A minibinder for Mediator subunit 26

The target was Mediator of RNA polymerase II transcription subunit 26 from Strongyloidea, possibly a single domain of it: MPSCEDEVLSIGRKLDKIIDGSKSGENAADLLEVLSKLPITIDILTKTRIGMTINDLRKKTSDEKLAKKAKGLIKEWKNLVDKREDKKEKVGRFSVQMSVKISELSKLFKFFVASLRSYI

The starting binder had 91 residues: SPLSAIEQGLSAYRAVLRRNGIDQPELDRARRRAREAVRRNDPNAPRLLADYAAEVFSKASPLFDLIDDEYEDEESPREAFERLVRELRNQ

The predicted pose of the binder on its target:
Amino acid sequence: MPSCEDEVLSIGRKLDKIIDGSKSGENAADLLEVLSKLPITIDILTKTRIGMTINDLRKKTSDEKLAKKAKGLIKEWKNLVDKREDKKEKVGRFSVQMSVKISELSKLFKFFVASLRSYI
Amino acid sequence: SPLSAIEQGLSAYRAVLRRNGIDQPELDRARRRAREAVRRNDPNAPRLLADYAAEVFSKASPLFDLIDDEYEDEESPREAFERLVRELRNQ
Repeated sequence: MPSCEDEVLSIGRKLDKIIDGSKSGENAADLLEVLSKLPITIDILTKTRIGMTINDLRKKTSDEKLAKKAKGLIKEWKNLVDKREDKKEKVGRFSVQMSVKISELSKLFKFFVASLRSYI
Repeated sequence: SPLSAIEQGLSAYRAVLRRNGIDQPELDRARRRAREAVRRNDPNAPRLLADYAAEVFSKASPLFDLIDDEYEDEESPREAFERLVRELRNQ
């Protein structure tokens, strides 16, 4: 039996071929539906990088229903990350609460980029 | 110091990775080397900090995949990070 990870990798390869135009895109919605029913974990997202593939599809497709479905998947996976239980970490002068949402990660990244640009 | 602020920001971001099961012992070594170099005003501090940053954000790539929709019409978060780390390394 293929693992969930193997199924996600297989779907990702098929979507990549659709994205680059080497394969017909008529089955893309079915692939997203299968993907939506798989028990996606953060470990699987890390190993397969399927989030990158789904965002590429969303940006390149002219099919509004497909783009909406892709965006919905990304939202579901953001919620998966946001629902992890809290842990407290001490990092230098910081005490970091592990319940930081994805939107706060984006803000932290923007702050980090600004700090680098100010230094450089 | 500006380099100290950058190190602290990286370590805060790394703590979020740890919450999500995305962490590894090699990050501790990279952090220690970068922190010590920054504290000592070592000429290699920018390079060591860039090495630490590269390792932290390599592990953060799946999270960047998820926030990419917030950067429409711009350099992706991963592309921006890679460019800025390269610039830091050249300091």

The site was mostly helical. Target L105, L108, F109, F112, L116 and Y119 formed a hydrophobic surface, met chiefly by the binder's first and fourth helices. Binder helix 3 lay against a more mixed region that included target R49, M52, N55, W77 and K78.

All structures and outcomes here were computed, not measured, with each effect judged by comparing predicted interfaces. Every design was made from the current lead, the best sequence up to that point, and compared with it.

Design 1. The replacements N20Q/G21N left the ranking about the same. Binder N20, in helix 1, had only grazed the target, while the longer glutamine rested against target I42. Loop position 21 made no lasting contact as either residue. A few interactions were lost elsewhere, including the salt bridge from binder D68 to target K59. The starting sequence remained the current lead.

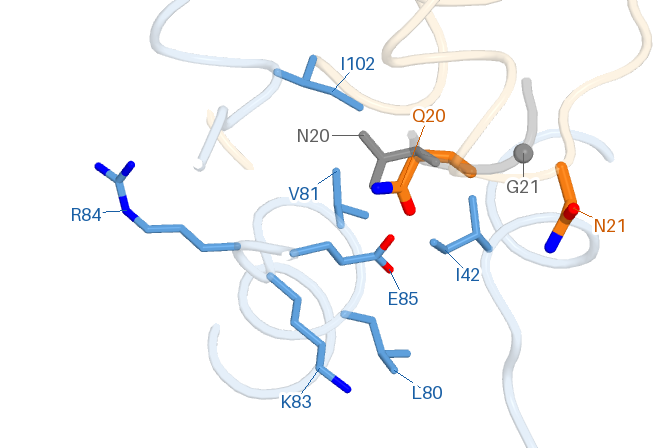
N20Q/G21N near target I42, R84 and I102, with old side chains in gray, new ones in orange and target residues in blue. Only one of the repeated predictions is pictured each time, with dashes for its possible hydrogen bonds; some don't hold up in repeat predictions, and the text doesn't count them.

Design 2. With D65P/L66I, the binder ranked worse and was set aside. In helix 3, D65 had paired with target R49, touched G51 and M52, and made a backbone hydrogen bond to N55. Its neighbor L66 had lain against target W77 and K78. The model could not place the variant reliably. Proline removes both a charge and a backbone NH, and isoleucine suits helices less well than leucine, so either could have contributed.

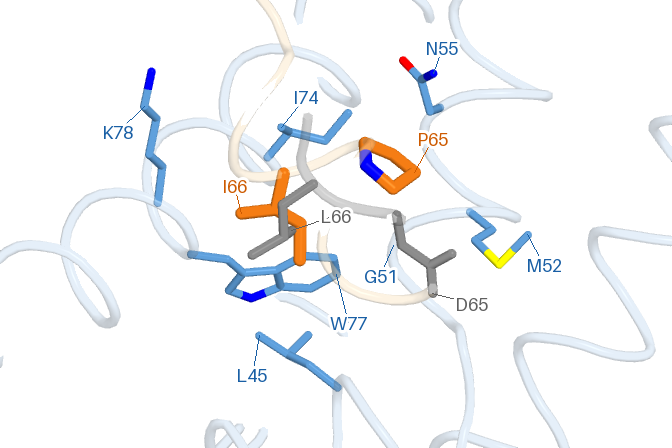
D65P/L66I with target M52, N55, W77 and K78.

Design 3. S61E/F81L made no clear difference to the ranking and was not kept. In helix 3, glutamate turned a glancing contact with target R49 into a salt bridge. In helix 4, leucine covered target F109 and F112 as phenylalanine had, suggesting that this position needed no aromatic ring.

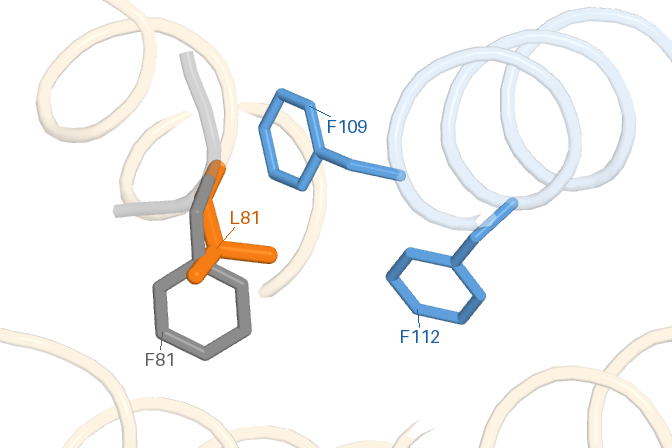
F81L beside target F109 and F112.

Design 4. D68T/P77M ranked level with the current lead, which stayed in place. Threonine in helix 3 gave up the aspartate's salt bridge to target K59 and only brushed N55 and nearby residues. Methionine in helix 4 took over the proline's contact with target F109. Binder E70 also lost its pairing with target K78, so neither salt bridge appeared essential.

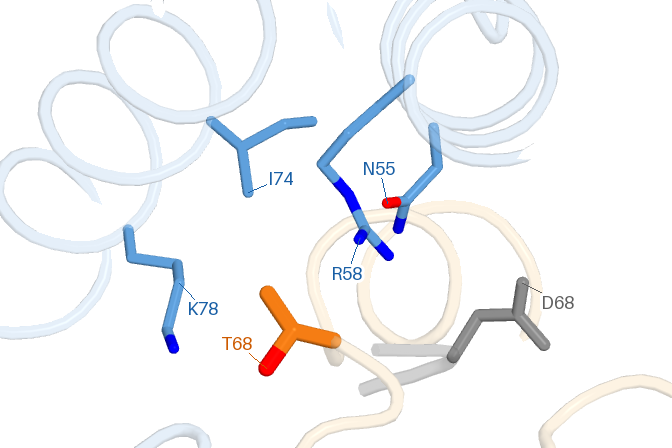
D68T near target N55, R58, I74 and K78, with the old binder laid onto the new pose.

Design 5. After V16I/R18E, the binder was about as likely to bind as before, by the model. In helix 1, valine had touched target V100 and L105, whereas isoleucine held only L105. Position 18 had no persistent partner with either charge. Salt bridges to target K110 and R117 appeared elsewhere as some hydrophobic contacts disappeared. The current lead was unchanged.

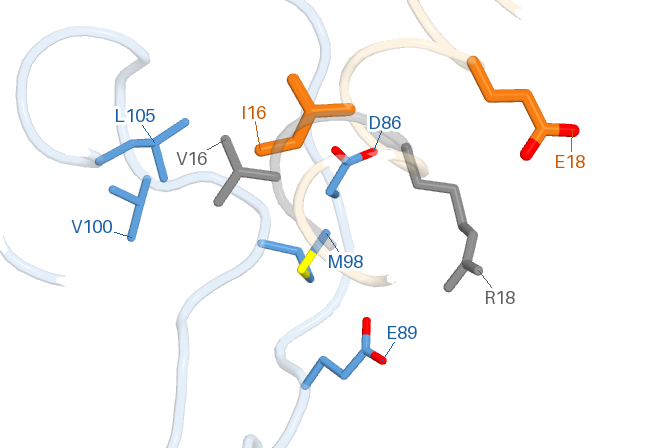
V16I/R18E near target M98, V100 and L105.

Design 6. L63I/D69R ranked worse and was dropped. In helix 3, L63 had rested on target L105 and D69 had paired with target K78, but the variant had no dependable predicted placement. Arginine may have been repelled by that lysine, or the β-branched isoleucine may have fitted poorly. The two effects could not be separated.

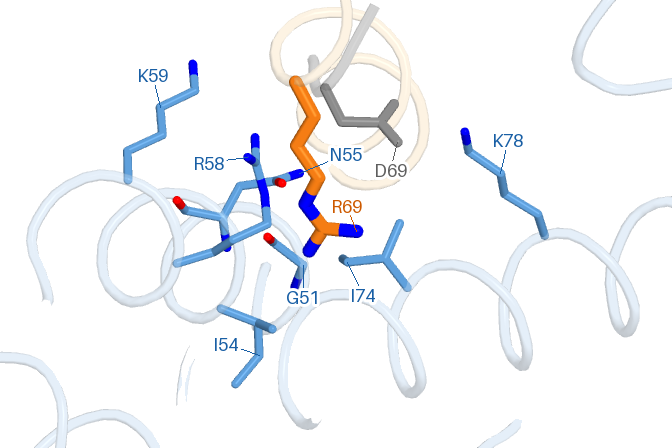
D69R near target R58, K59 and K78, with the variant laid onto the earlier design's pose.

Design 7. P46Y/E72A had little effect on the ranking and was not adopted. At the start of helix 3, tyrosine merely skimmed target Y119 and I120, burying little of its ring against them. In the loop after that helix, alanine gave up a faint contact with target R58. Neither old residue had been closely engaged, which may explain the tolerance.

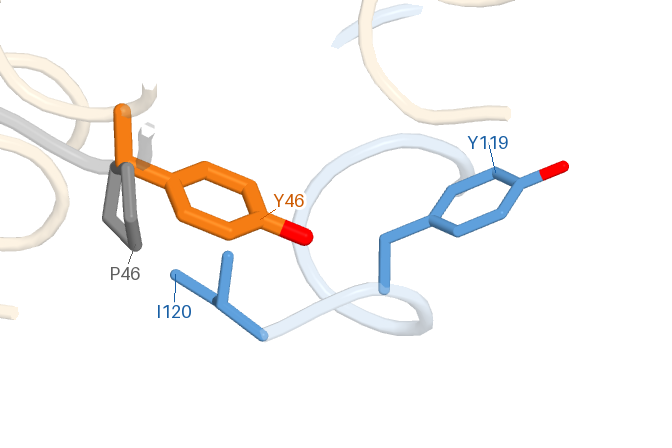
P46Y beside target Y119 and I120.

Design 8. For I6Y/D65E, the ranking was essentially unchanged, as was the current lead. In helix 1, isoleucine had touched target F112, S115, L116 and Y119. Tyrosine kept F112 and made a backbone hydrogen bond with S115. At binder position 65, glutamate lost target G51 but preserved the R49 salt bridge and the contacts with M52 and N55. A longer acid could apparently do the aspartate's job.

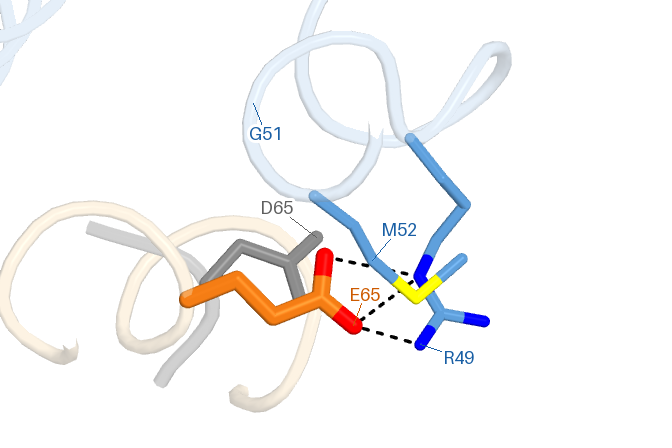
D65E with target R49, G51 and M52.

Design 9. L3I/E70I ranked neither better nor worse and was not retained. Isoleucine at position 3, in helix 1, still met target Y119. In helix 3, position 70 traded a salt bridge to target K78 and a hydrogen bond to S106 for nonpolar contact with I74, K78 and V81. The binder shifted, and its D65 lost target G51, M52 and N55, perhaps offsetting the new packing.

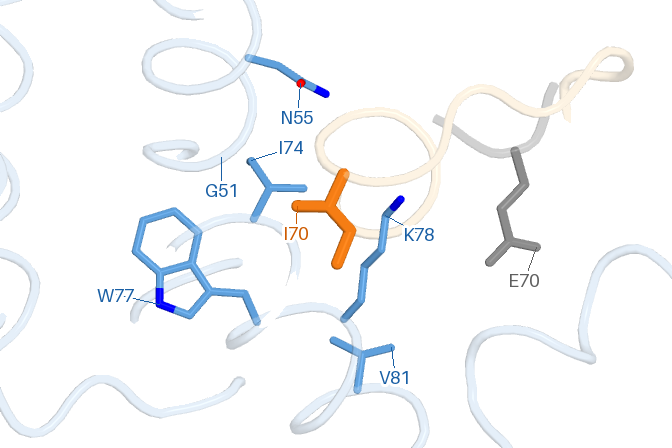
E70I near target I74, K78 and V81, with the old binder laid onto the new pose.

Design 10. With Y13F/V16I, the binder ranked better, and this sequence became the current lead. Both positions lay in helix 1. Phenylalanine kept the tyrosine's contacts with target L105, L108 and F109 and added F112, while I16 kept target V100 and exchanged L105 for L108. Removing a hydroxyl plausibly suited this oily surface. V16I had brought no gain in design 5, which pointed toward Y13F, although the two might have worked together.

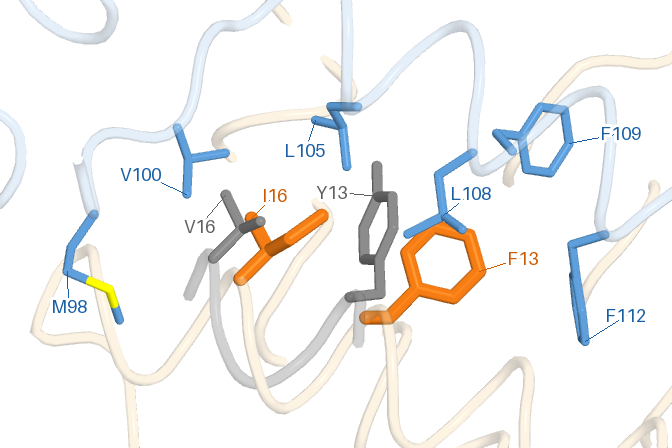
Y13F/V16I against target V100, L105, L108, F109 and F112.

Design 11. S61D/F64M ranked alongside the current lead without displacing it. Binder S61 now had a hydrogen bond to target R49, which aspartate converted into a salt bridge. Further along helix 3, methionine touched target F109 where phenylalanine had touched L105. Each new side chain offered chemistry broadly suited to the same surroundings.

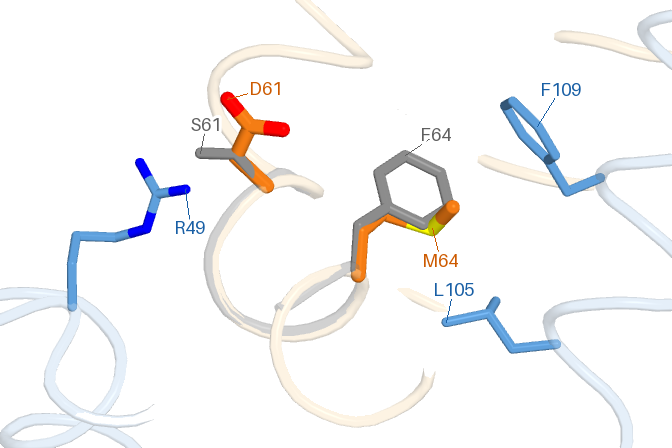
S61D/F64M with target R49, L105 and F109.

Design 12. G9P/E72D left the binder no more or less likely to bind, by the model, and was not kept. Proline reached target F111 and F112, whereas glycine had scarcely met F112, though proline also tends to strain a helix such as helix 1. In the loop, D72 maintained the salt bridge that E72 made to target R58 in the current lead.

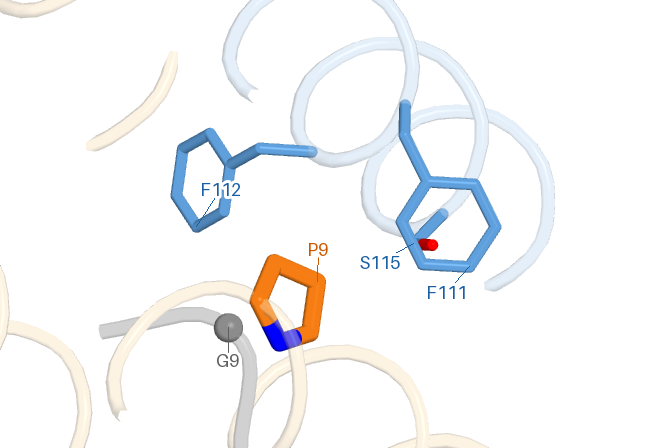
G9P beside target F111, F112 and S115.

Design 13. I16Y/L66I ranked worse, so the current lead stood. Tyrosine hydrogen-bonded to the backbone of target V100 and touched L105 instead of L108. I66 kept target W77 and K78 and added I74. Meanwhile, binder F13 lost target L108 and F112. The bulky tyrosine may have disturbed its neighbor's packing, but L66I, also present in design 2, was an equally plausible cause.

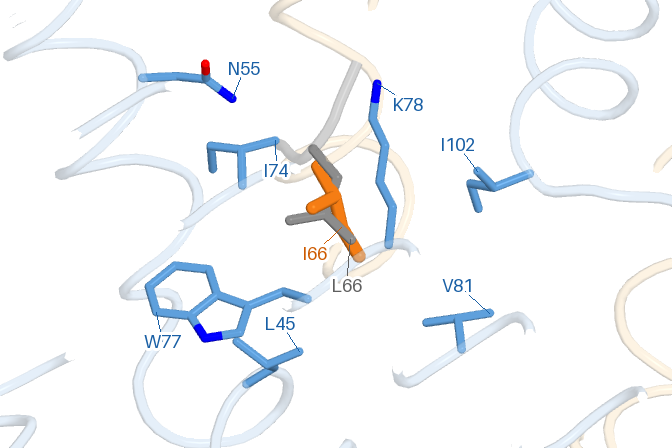
L66I among target I74, W77 and K78.

Design 14. P62K/F64W ranked far worse and was discarded. In helix 3, P62 had nestled against target T46 and R49, and F64 against L105. No trustworthy arrangement was predicted for the variant. Lysine would bring a positive charge close to that arginine, and tryptophan might be too large for a space that had accepted phenylalanine and methionine.

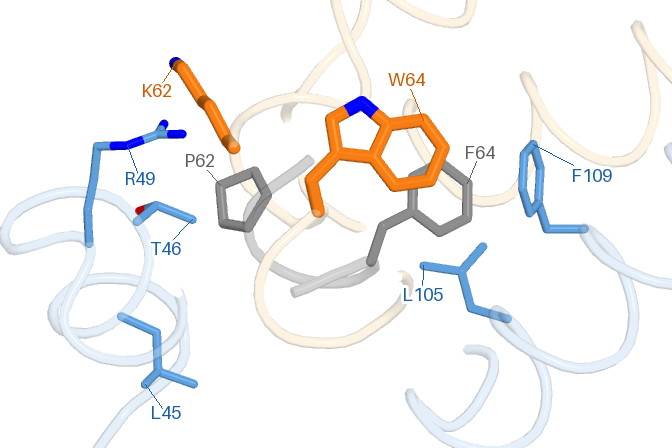
P62K/F64W near target T46, R49, L105 and F109.

Design 15. E72D/F81L made the binder more likely to bind, by the model, and became the current lead. D72 retained the salt bridge to target R58, and L81 retained the contacts with target F109 and F112. Elsewhere, binder I6 and F57 gained target F112 and binder L84 gained V113, so the smaller leucine may have let its neighbors settle closer. However, each replacement had appeared in a design with no gain (3 and 12), and neither could be credited alone.

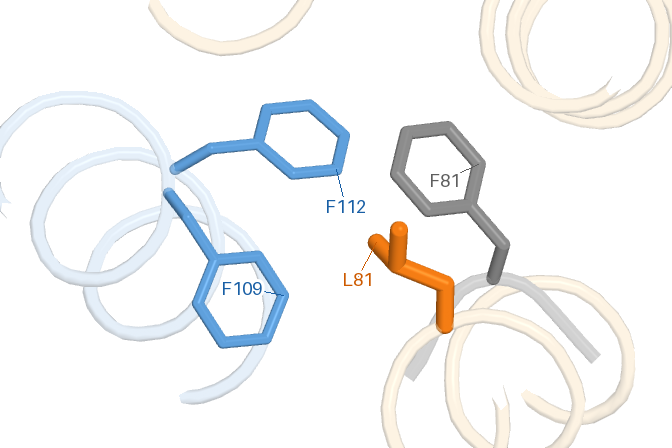
F81L against target F109 and F112.

Design 16. With G9A/L66I, the binder ranked far worse, and the pair was not carried forward. Alanine touched target F111 and F112, as proline had without penalty in design 12. I66 still met target K78 and I102 but lost W77 and the leucine's backbone hydrogen bond to K78. Every design containing L66I had now ranked worse, suggesting that β-branching fitted poorly here. L66I was never tested alone, and loss of W77 could not explain design 13, where that contact survived.

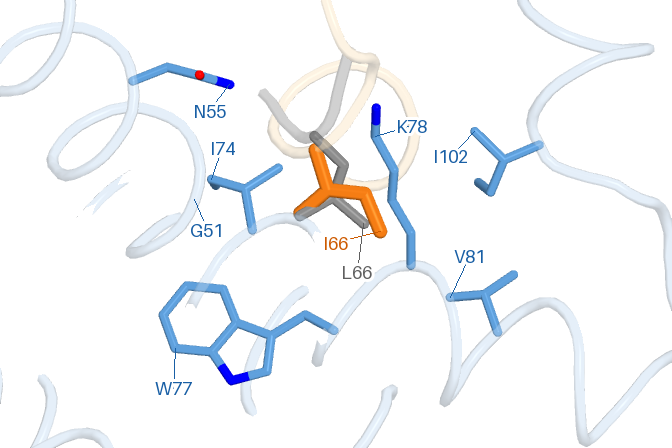
L66I near target W77, K78 and I102.

Design 17. A50L/S61E ranked better and took over as the current lead. In helix 3, L50 just reached target L116, where alanine had made no regular contact. E61 both lay along target R49 and formed a salt bridge with it, replacing the serine's faint touch. Binder P46 and L49 also gained target I120 and L116, respectively. Acids at position 61 had given no gain in designs 3 and 11, so the benefit may have depended on L50 or on earlier replacements.

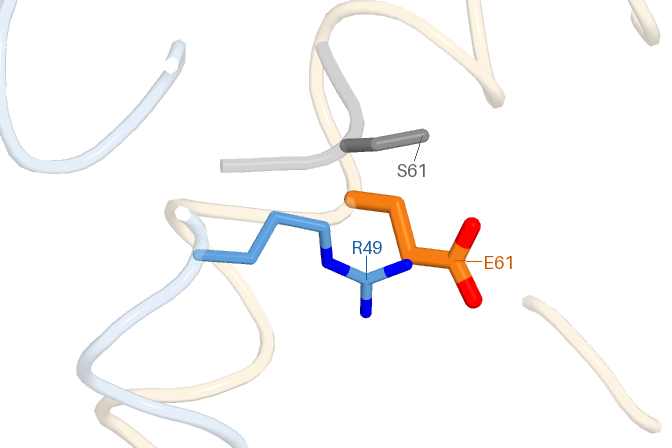
S61E beside target R49.

Design 18. P25S/D65A left the binder far less likely to bind, by the model, and was not adopted. Position 25, in helix 2, stayed clear of the target as either residue. A65 kept target M52 and the backbone hydrogen bond to N55 but lost G51 and the R49 salt bridge. Losing the acid was the likelier cause, since glutamate had been tolerated here while the proline design also ranked worse. An indirect effect of P25S could not be excluded.

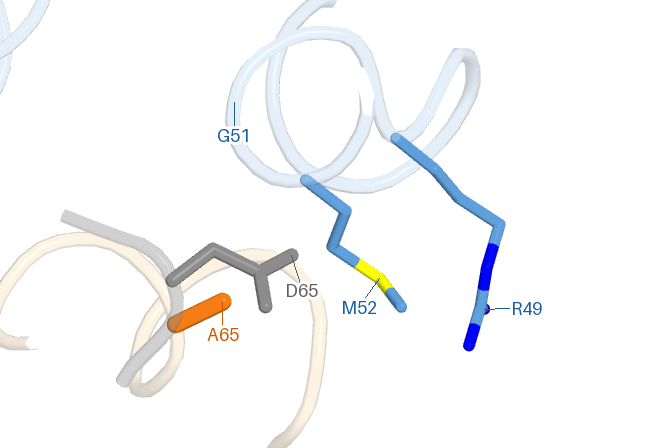
D65A with target R49, G51 and M52.

The best sequence was design 17, which carried Y13F/V16I/A50L/S61E/E72D/F81L. It ranked far better than the starting binder, and its interface was predicted with confidence.

Its sequence was: SPLSAIEQGLSAFRAILRRNGIDQPELDRARRRAREAVRRNDPNAPRLLLDYAAEVFSKAEPLFDLIDDEYDDEESPREALERLVRELRNQ

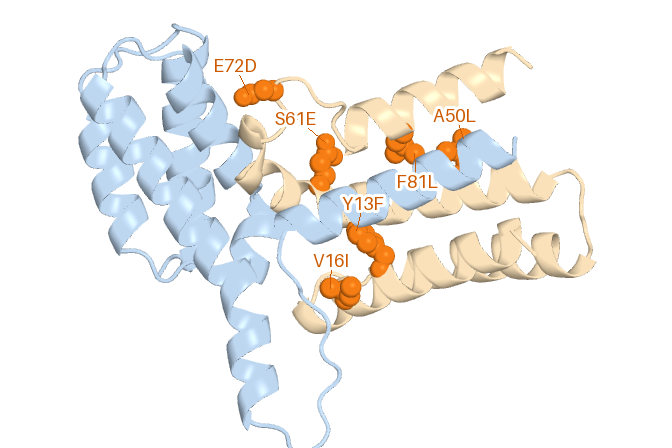
The final complex, with the target in pale blue, the binder in pale orange and side chains that differ from the start as orange spheres.

The predictions favored nonpolar side chains along the target's hydrophobic surface, from V100 and L105 through F109 and F112 to L116, Y119 and I120. Binder I6, L10, F13, I16, L81 and L84 covered much of it, and phenylalanine at 13 and leucine at 81 each belonged to a pair that improved the ranking. In helix 3, the predictions favored an acid at binder position 65 facing target R49, with E61 as a possible reinforcement. They also favored keeping binder L66 against target W77, K78 and I102, with P62, L63 and F64 packed nearby. Salt bridges from binder positions 68 and 70 seemed dispensable.

Because replacements came in pairs, the features to avoid remained inferences. The predictions disfavored designs that removed the acid at binder position 65, put isoleucine at 63 or 66, added large aromatic side chains at 16 or 64, or placed a positive charge at 62 or 69, close to target R49 and K78.